# Editing an antibody against a PaaI family thioesterase

The antibody Fv studied here covers a patch of strands, neighbouring loops and a stretch of helix on a PaaI family thioesterase from Thermoproteus. This surface mixes hydrophobic side chains with polar and charged ones. All structures and outcomes below are computed, and none is measured.

Target sequence: MAWESPRQLLSVINKRISESGILSFIGYQVVDLDIGYAEAVFHHDKRLERSGGIIHGGVIVTALDTTMGLAAMAATRGENNVTLELKVNFLEPLDGGLYKVKAKVLRKGLHTVVVDGELLKGQNVLAAKALGTYFIVRT

Starting design: VH: QVQLVQSGAEVKKPGASVKVSCKASGYTFKDADIHWVRQAPGQGLEWMGRIEVLDGDTKYAPRLQDRVTMTRDTSTSTVYMELSSLRSEDTAVYYCAREGKATLDYWGQGTTVTVSS VL: DVVMTQSPLSLPVTLGQPASISCKSSQSLPKGKPISFFNWFQQRPGQSPRRLIYWIDDRASGVPDRFSGSGSGTDFTLKISRVEAEDVGVYYCMQNNPDTGTFGQGTRLEIK

Numbering is sequential along each chain, not by an antibody scheme. Each trial is compared with the baseline, the best design up to that point.

## Trial 1

Q: What does changing light-chain aspartate 57 to tyrosine do?

A: Predicted binding is stronger, and the edit enters the baseline. In CDR-L2, Asp57 forms a salt bridge with target Lys100 and a hydrogen bond to the backbone of target Gln123. Tyr57 instead hydrogen-bonds to the backbone of target Leu98 and lies against the target's Leu98, Gly122 and Gln123. A broad ring with a polar tip apparently outweighs the old contacts, including a lost hydrogen bond from light-chain Asp58 to target Asn124.

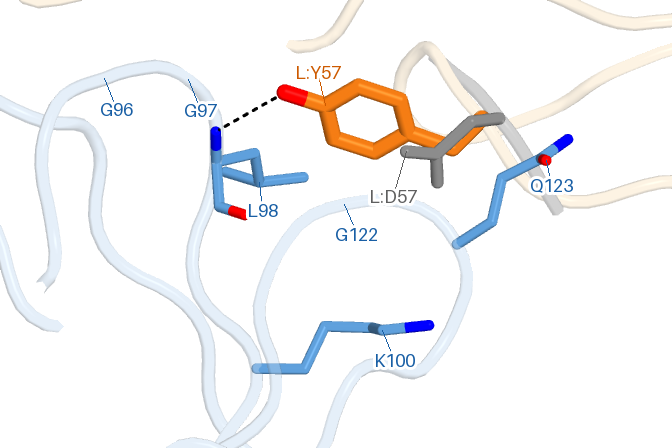
Light-chain aspartate 57 (gray) to tyrosine (orange), with target residues including Leu98, Lys100, Gly122 and Gln123 in blue. The close-ups each come from a single predicted structure, whose polar contacts are dashed; the description keeps to bonds found in a majority of the models.

## Trial 2

Q: How do light-chain isoleucine 35 to leucine and isoleucine 56 to valine fare together?

A: The pair is expected to reduce affinity and is dropped. In CDR-L1, Leu35 touches target Gln29 and His43, as Ile35 does. Val56 loses a marginal contact with target Leu98, and light-chain Leu29 leaves target His43. These small packing losses may add up, but neither edit is tested alone.

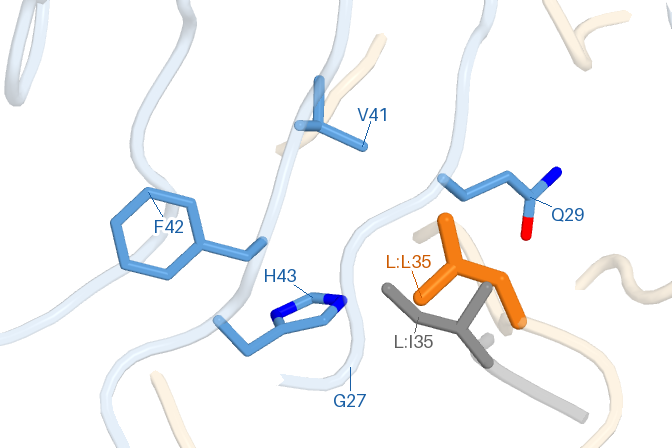
Light-chain isoleucine 35 to leucine, near target Gly27, Gln29 and His43.

## Trial 3

Q: What follows from light-chain serine 36 to threonine?

A: The edit is predicted to be severely damaging, so the baseline stands. Ser36 in CDR-L1 makes a backbone hydrogen bond with target His43, whereas the variant cannot be placed reliably on the target. Threonine's branch close to the backbone might disturb the loop, though no contacts are available to confirm this.

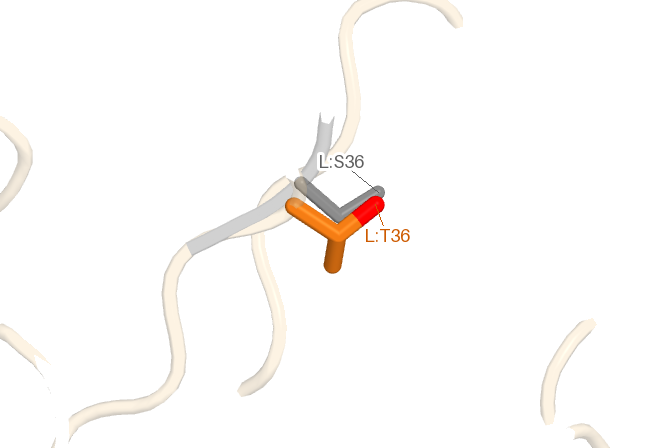
Light-chain serine 36 to threonine, with no target residue near enough to be drawn.

## Trial 4

Q: What about heavy-chain glutamate 52 to threonine with light-chain phenylalanine 37 to isoleucine?

A: Predicted binding is much weaker, and neither edit is kept. In the baseline, Glu52 in CDR-H2 only grazes target Ser11, while Phe37 in CDR-L1 covers target Gln29, Val31 and Val41. The variant has no dependable bound structure. Losing the ring is a plausible cause, but the two effects cannot be separated.

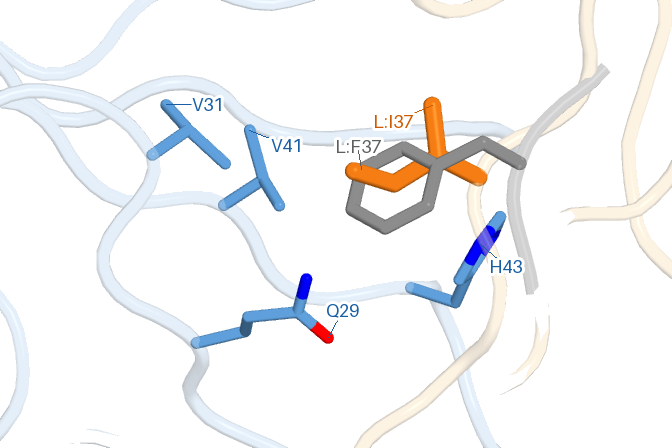
Light-chain phenylalanine 37 to isoleucine, with target Gln29, Val31, Val41 and His43.

## Trial 5

Q: What happens with light-chain phenylalanine 37 to valine?

A: Predicted binding is weaker, so Phe37 stays. Its packing against target Gln29, Val31 and Val41 disappears, and valine finds no lasting contact. Valine is hydrophobic too, but probably too short to reach these strands.

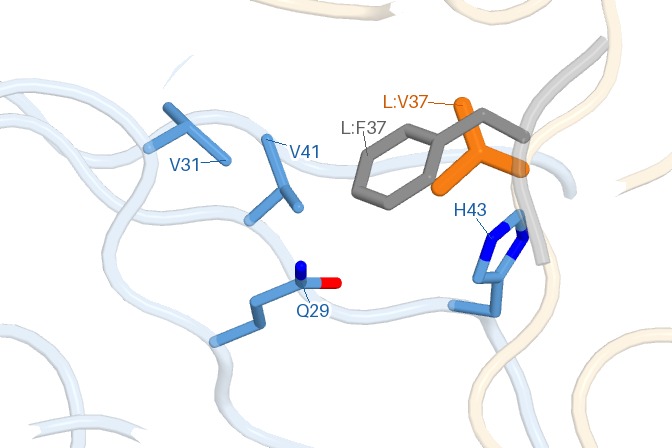
Light-chain phenylalanine 37 to valine, with target Gln29, Val31, Val41 and His43.

## Trial 6

Q: How does light-chain arginine 59 to threonine fare?

A: It is predicted to be tolerated, with binding about unchanged, and the baseline keeps arginine. Arg59 in CDR-L2 has no persistent target contact, and Thr59 merely brushes target Gln123. The position seems peripheral.

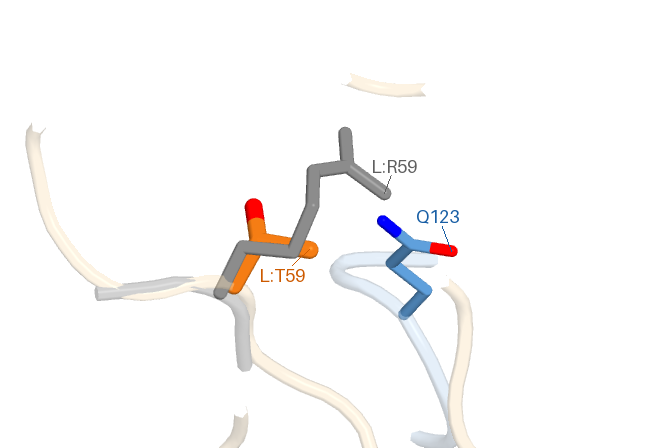
Light-chain arginine 59 to threonine, beside target Gln123.

## Trial 7

Q: What is the effect of light-chain serine 36 to leucine?

A: Expected affinity falls, and serine remains. Leu36 preserves the backbone hydrogen bond with target His43 and adds packing against target Gln29. However, light-chain Tyr57 loses both its hydrogen bond and its packing with target Leu98. The added bulk may shift the antibody enough to cost contacts in another loop.

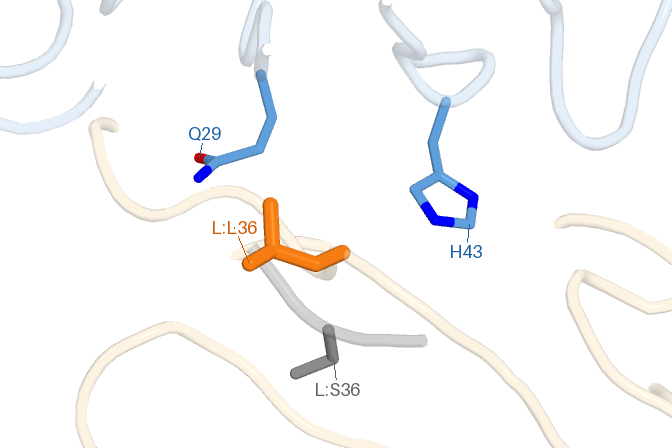
Light-chain serine 36 to leucine, near target Gln29 and His43.

## Trial 8

Q: What comes of heavy-chain aspartate 31 to tyrosine plus light-chain phenylalanine 37 to histidine?

A: Together they are predicted to be highly damaging and are discarded. No trustworthy bound arrangement emerges. In the baseline, Asp31 in CDR-H1 forms a salt bridge with target Arg7 and a hydrogen bond with target Gln8. Tyrosine removes that charge, while histidine puts a more polar ring where Phe37 meets the target's valines. Either could contribute.

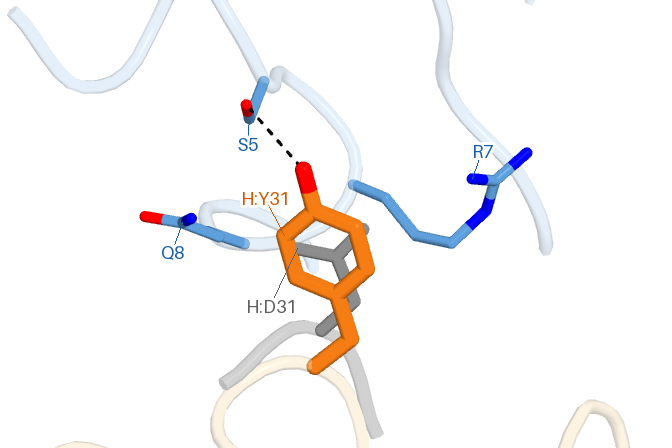
Heavy-chain aspartate 31 to tyrosine, with target Ser5, Arg7 and Gln8.

## Trial 9

Q: What does light-chain phenylalanine 37 to threonine do?

A: It is expected to reduce affinity sharply, and the baseline holds. Thr37 keeps none of the ring's contacts, and light-chain Trp55 loses target Val41. Light-chain Ile56 gains packing with target Leu98, but light-chain Lys31 approaches the similarly charged target Arg47. A small, polar side chain seems to suit this largely hydrophobic patch even less than valine.

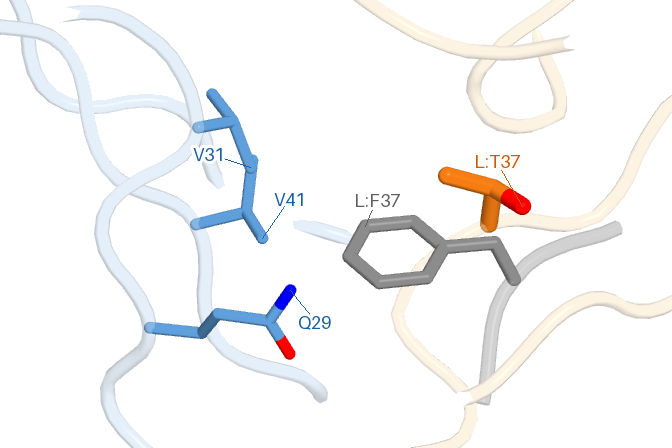
Light-chain phenylalanine 37 to threonine, with target Gln29, Val31 and Val41.

## Trial 10

Q: How do light-chain serine 36 to glutamate and tyrosine 57 to arginine behave together?

A: Predicted binding is far weaker, and both are set aside. The edits replace residues that hydrogen-bond to target His43 and Leu98 with long, charged ones. The variant's placement is too uncertain to show which contacts fail.

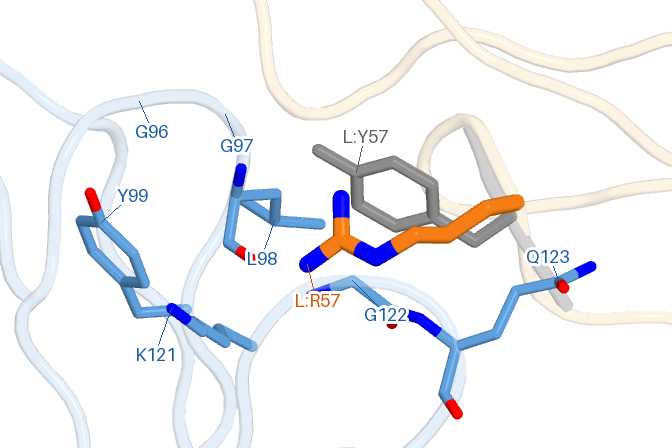
Light-chain tyrosine 57 to arginine, overlaid on the baseline's pose, near target Leu98, Gly122 and Gln123.

## Trial 11

Q: What does light-chain tyrosine 57 to arginine do alone?

A: It is predicted to be very damaging, so Tyr57 stays. Arg57 touches target Gly122 and makes a backbone hydrogen bond with target Gln123, but loses both of tyrosine's links to target Leu98. Elsewhere, light-chain Leu29 and Trp55 lose target His43 and Glu39, respectively, and heavy-chain Asp31 trades its bond to target Gln8 for packing against target Arg7. A flexible, positive side chain appears a poor substitute for the ring, and this edit could suffice to explain trial 10.

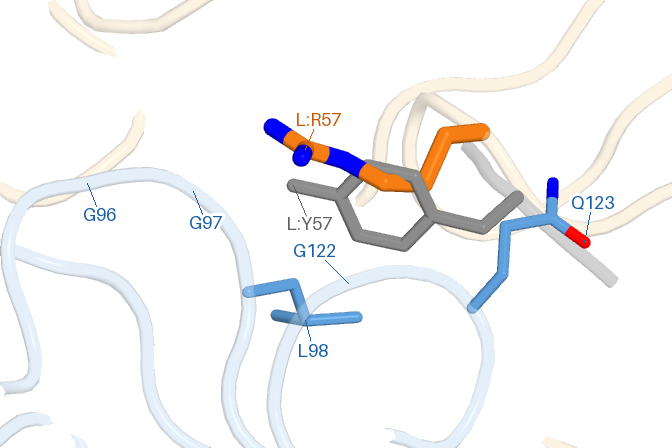
Light-chain tyrosine 57 to arginine, with target Leu98, Gly122 and Gln123.

## Trial 12

Q: What results from heavy-chain glycine 100 to phenylalanine with light-chain isoleucine 35 to proline?

A: The pair is predicted to be advantageous, and both join the baseline. Gly100 in CDR-H3 has no stable target contact, whereas Phe100 rests against target Arg7. Pro35 exchanges packing with target Gln29 and His43 for packing with target Gly27 and a backbone hydrogen bond to Gln29. Light-chain Leu29 and Trp55 lose target His43 and Val41, respectively. Aromatic rings pair well with arginine, and proline can stiffen a loop, so either edit may supply the gain.

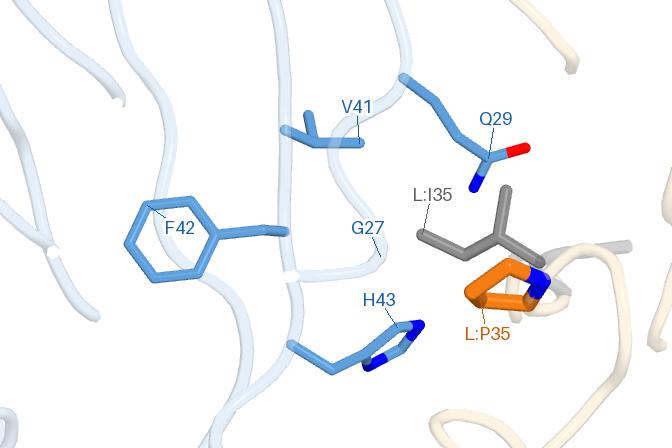
Light-chain isoleucine 35 to proline, near target Gly27, Gln29 and His43.

## Trial 13

Q: What happens with light-chain proline 30 to serine?

A: The edit is expected to enhance affinity and is carried forward. Like Pro30, Ser30 in CDR-L1 touches target His43, but it also contacts and hydrogen-bonds to target Asp45. Light-chain Lys31 gains a salt bridge with that aspartate, and light-chain Ile56 meets target Leu98. These gains appear to outweigh bringing Lys31 near the positive target Arg47.

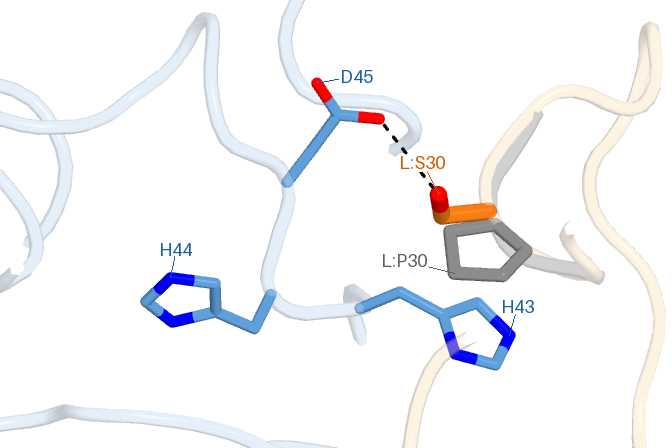
Light-chain proline 30 to serine, with target His43, His44 and Asp45.

## Trial 14

Q: How does heavy-chain lysine 101 to histidine fare?

A: Predicted binding is weaker, and lysine is retained. Both residues sit against target Asp32 from CDR-H3, but lysine's salt bridge becomes a hydrogen bond. Histidine is mostly neutral at physiological pH, which suggests that a full positive charge matters here.

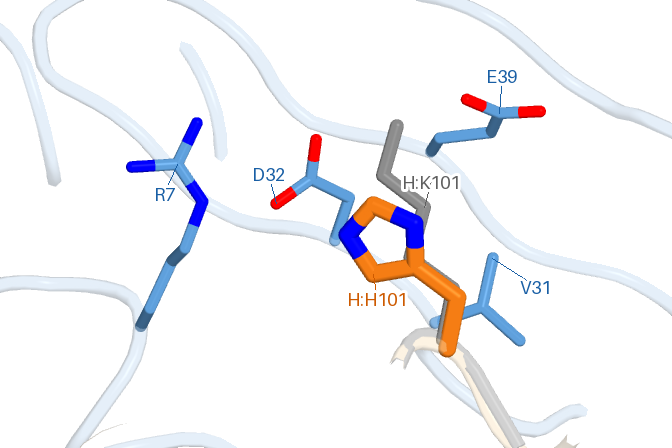
Heavy-chain lysine 101 to histidine, with target Arg7, Val31, Asp32 and Glu39.

## Trial 15

Q: What about light-chain serine 36 to glutamine with tyrosine 57 to isoleucine in the same chain?

A: A large drop in affinity is predicted, leaving the baseline unchanged. Gln36 keeps the backbone hydrogen bond with target His43. Ile57 still touches target Gly122 and Gln123 but loses the packing and hydrogen bond with target Leu98. Light-chain Ile56 also leaves Leu98, and light-chain Ser72 loses its bond to the backbone of target Gly97. New heavy-chain packing against target Arg7 and Gln8 does not compensate. Loosening around Leu98 is a likely cause, though neither edit is isolated.

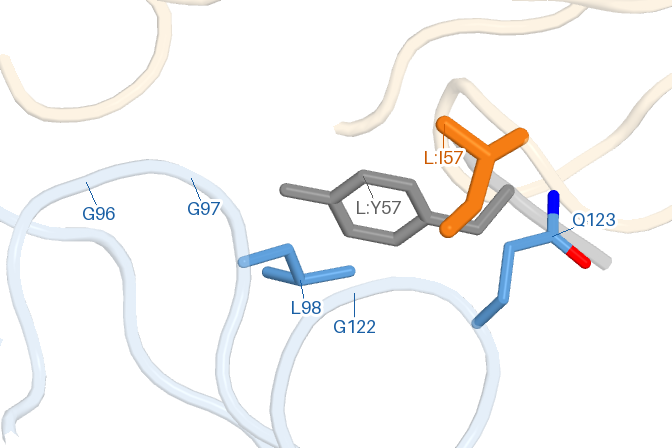
Light-chain tyrosine 57 to isoleucine, near target Gly97, Leu98, Gly122 and Gln123.

## Trial 16

Q: What follows from heavy-chain lysine 101 to proline plus light-chain serine 30 to leucine?

A: The combination is predicted to be strongly damaging and is not kept. Pro101 touches target Val31 but gives up the salt bridge with target Asp32. Leu30 retains target His43 and loses target Asp45. Light-chain Lys31 moves away from target Asp45 and Arg47, and light-chain Ile56 leaves target Leu98. Added packing against target Arg7, Gln29 and His43 seemingly cannot replace the polar contacts with both aspartates, although each edit's share is unknown.

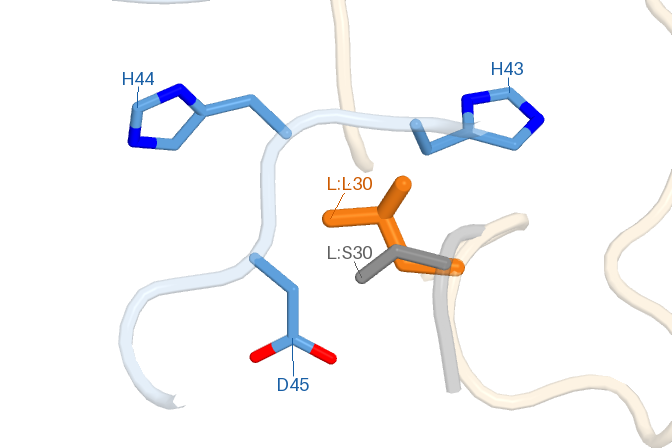
Light-chain serine 30 to leucine, with target His43, His44 and Asp45.

## The resulting design

The best design comes from trial 13, and its predicted binding is much stronger than that of the start. It carries heavy-chain glycine 100 to phenylalanine and three light-chain edits: proline 30 to serine, isoleucine 35 to proline and aspartate 57 to tyrosine.

Final design: VH: QVQLVQSGAEVKKPGASVKVSCKASGYTFKDADIHWVRQAPGQGLEWMGRIEVLDGDTKYAPRLQDRVTMTRDTSTSTVYMELSSLRSEDTAVYYCAREFKATLDYWGQGTTVTVSS VL: DVVMTQSPLSLPVTLGQPASISCKSSQSLSKGKPPSFFNWFQQRPGQSPRRLIYWIYDRASGVPDRFSGSGSGTDFTLKISRVEAEDVGVYYCMQNNPDTGTFGQGTRLEIK

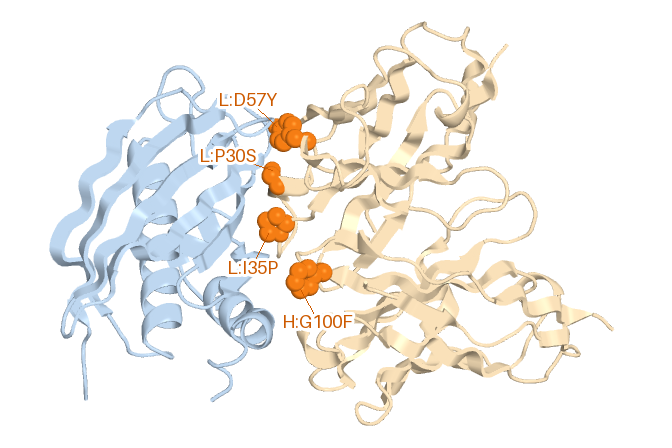
The whole final complex, with the target pale blue, the antibody pale orange and side chains that differ from the start as orange spheres.

## What this target wants from a binder

The predictions favor light-chain aromatic rings over the target's strands and adjoining loops. Phe37 covers target Gln29, Val31 and Val41, while Tyr57 both packs against target Leu98 and bonds to its backbone. Trp55, never edited, spans target Val31, Glu39, Leu98 and Lys100.

Around these rings, they favor polar partners for the target's charges: heavy-chain Lys101 for target Asp32, and light-chain Ser30 and Lys31 for target Asp45. The unedited light-chain Asp58 pairs with target Lys100. Heavy-chain Phe100 against target Arg7 and light-chain Pro35 against target Gly27 are supported only as a pair.

The predictions argue against shrinking light-chain Phe37, putting arginine in place of light-chain Tyr57, or removing the charge of heavy-chain Lys101. They also favor a small serine at light-chain position 36, where every larger residue tried, alone or with another edit, comes with weaker predicted binding.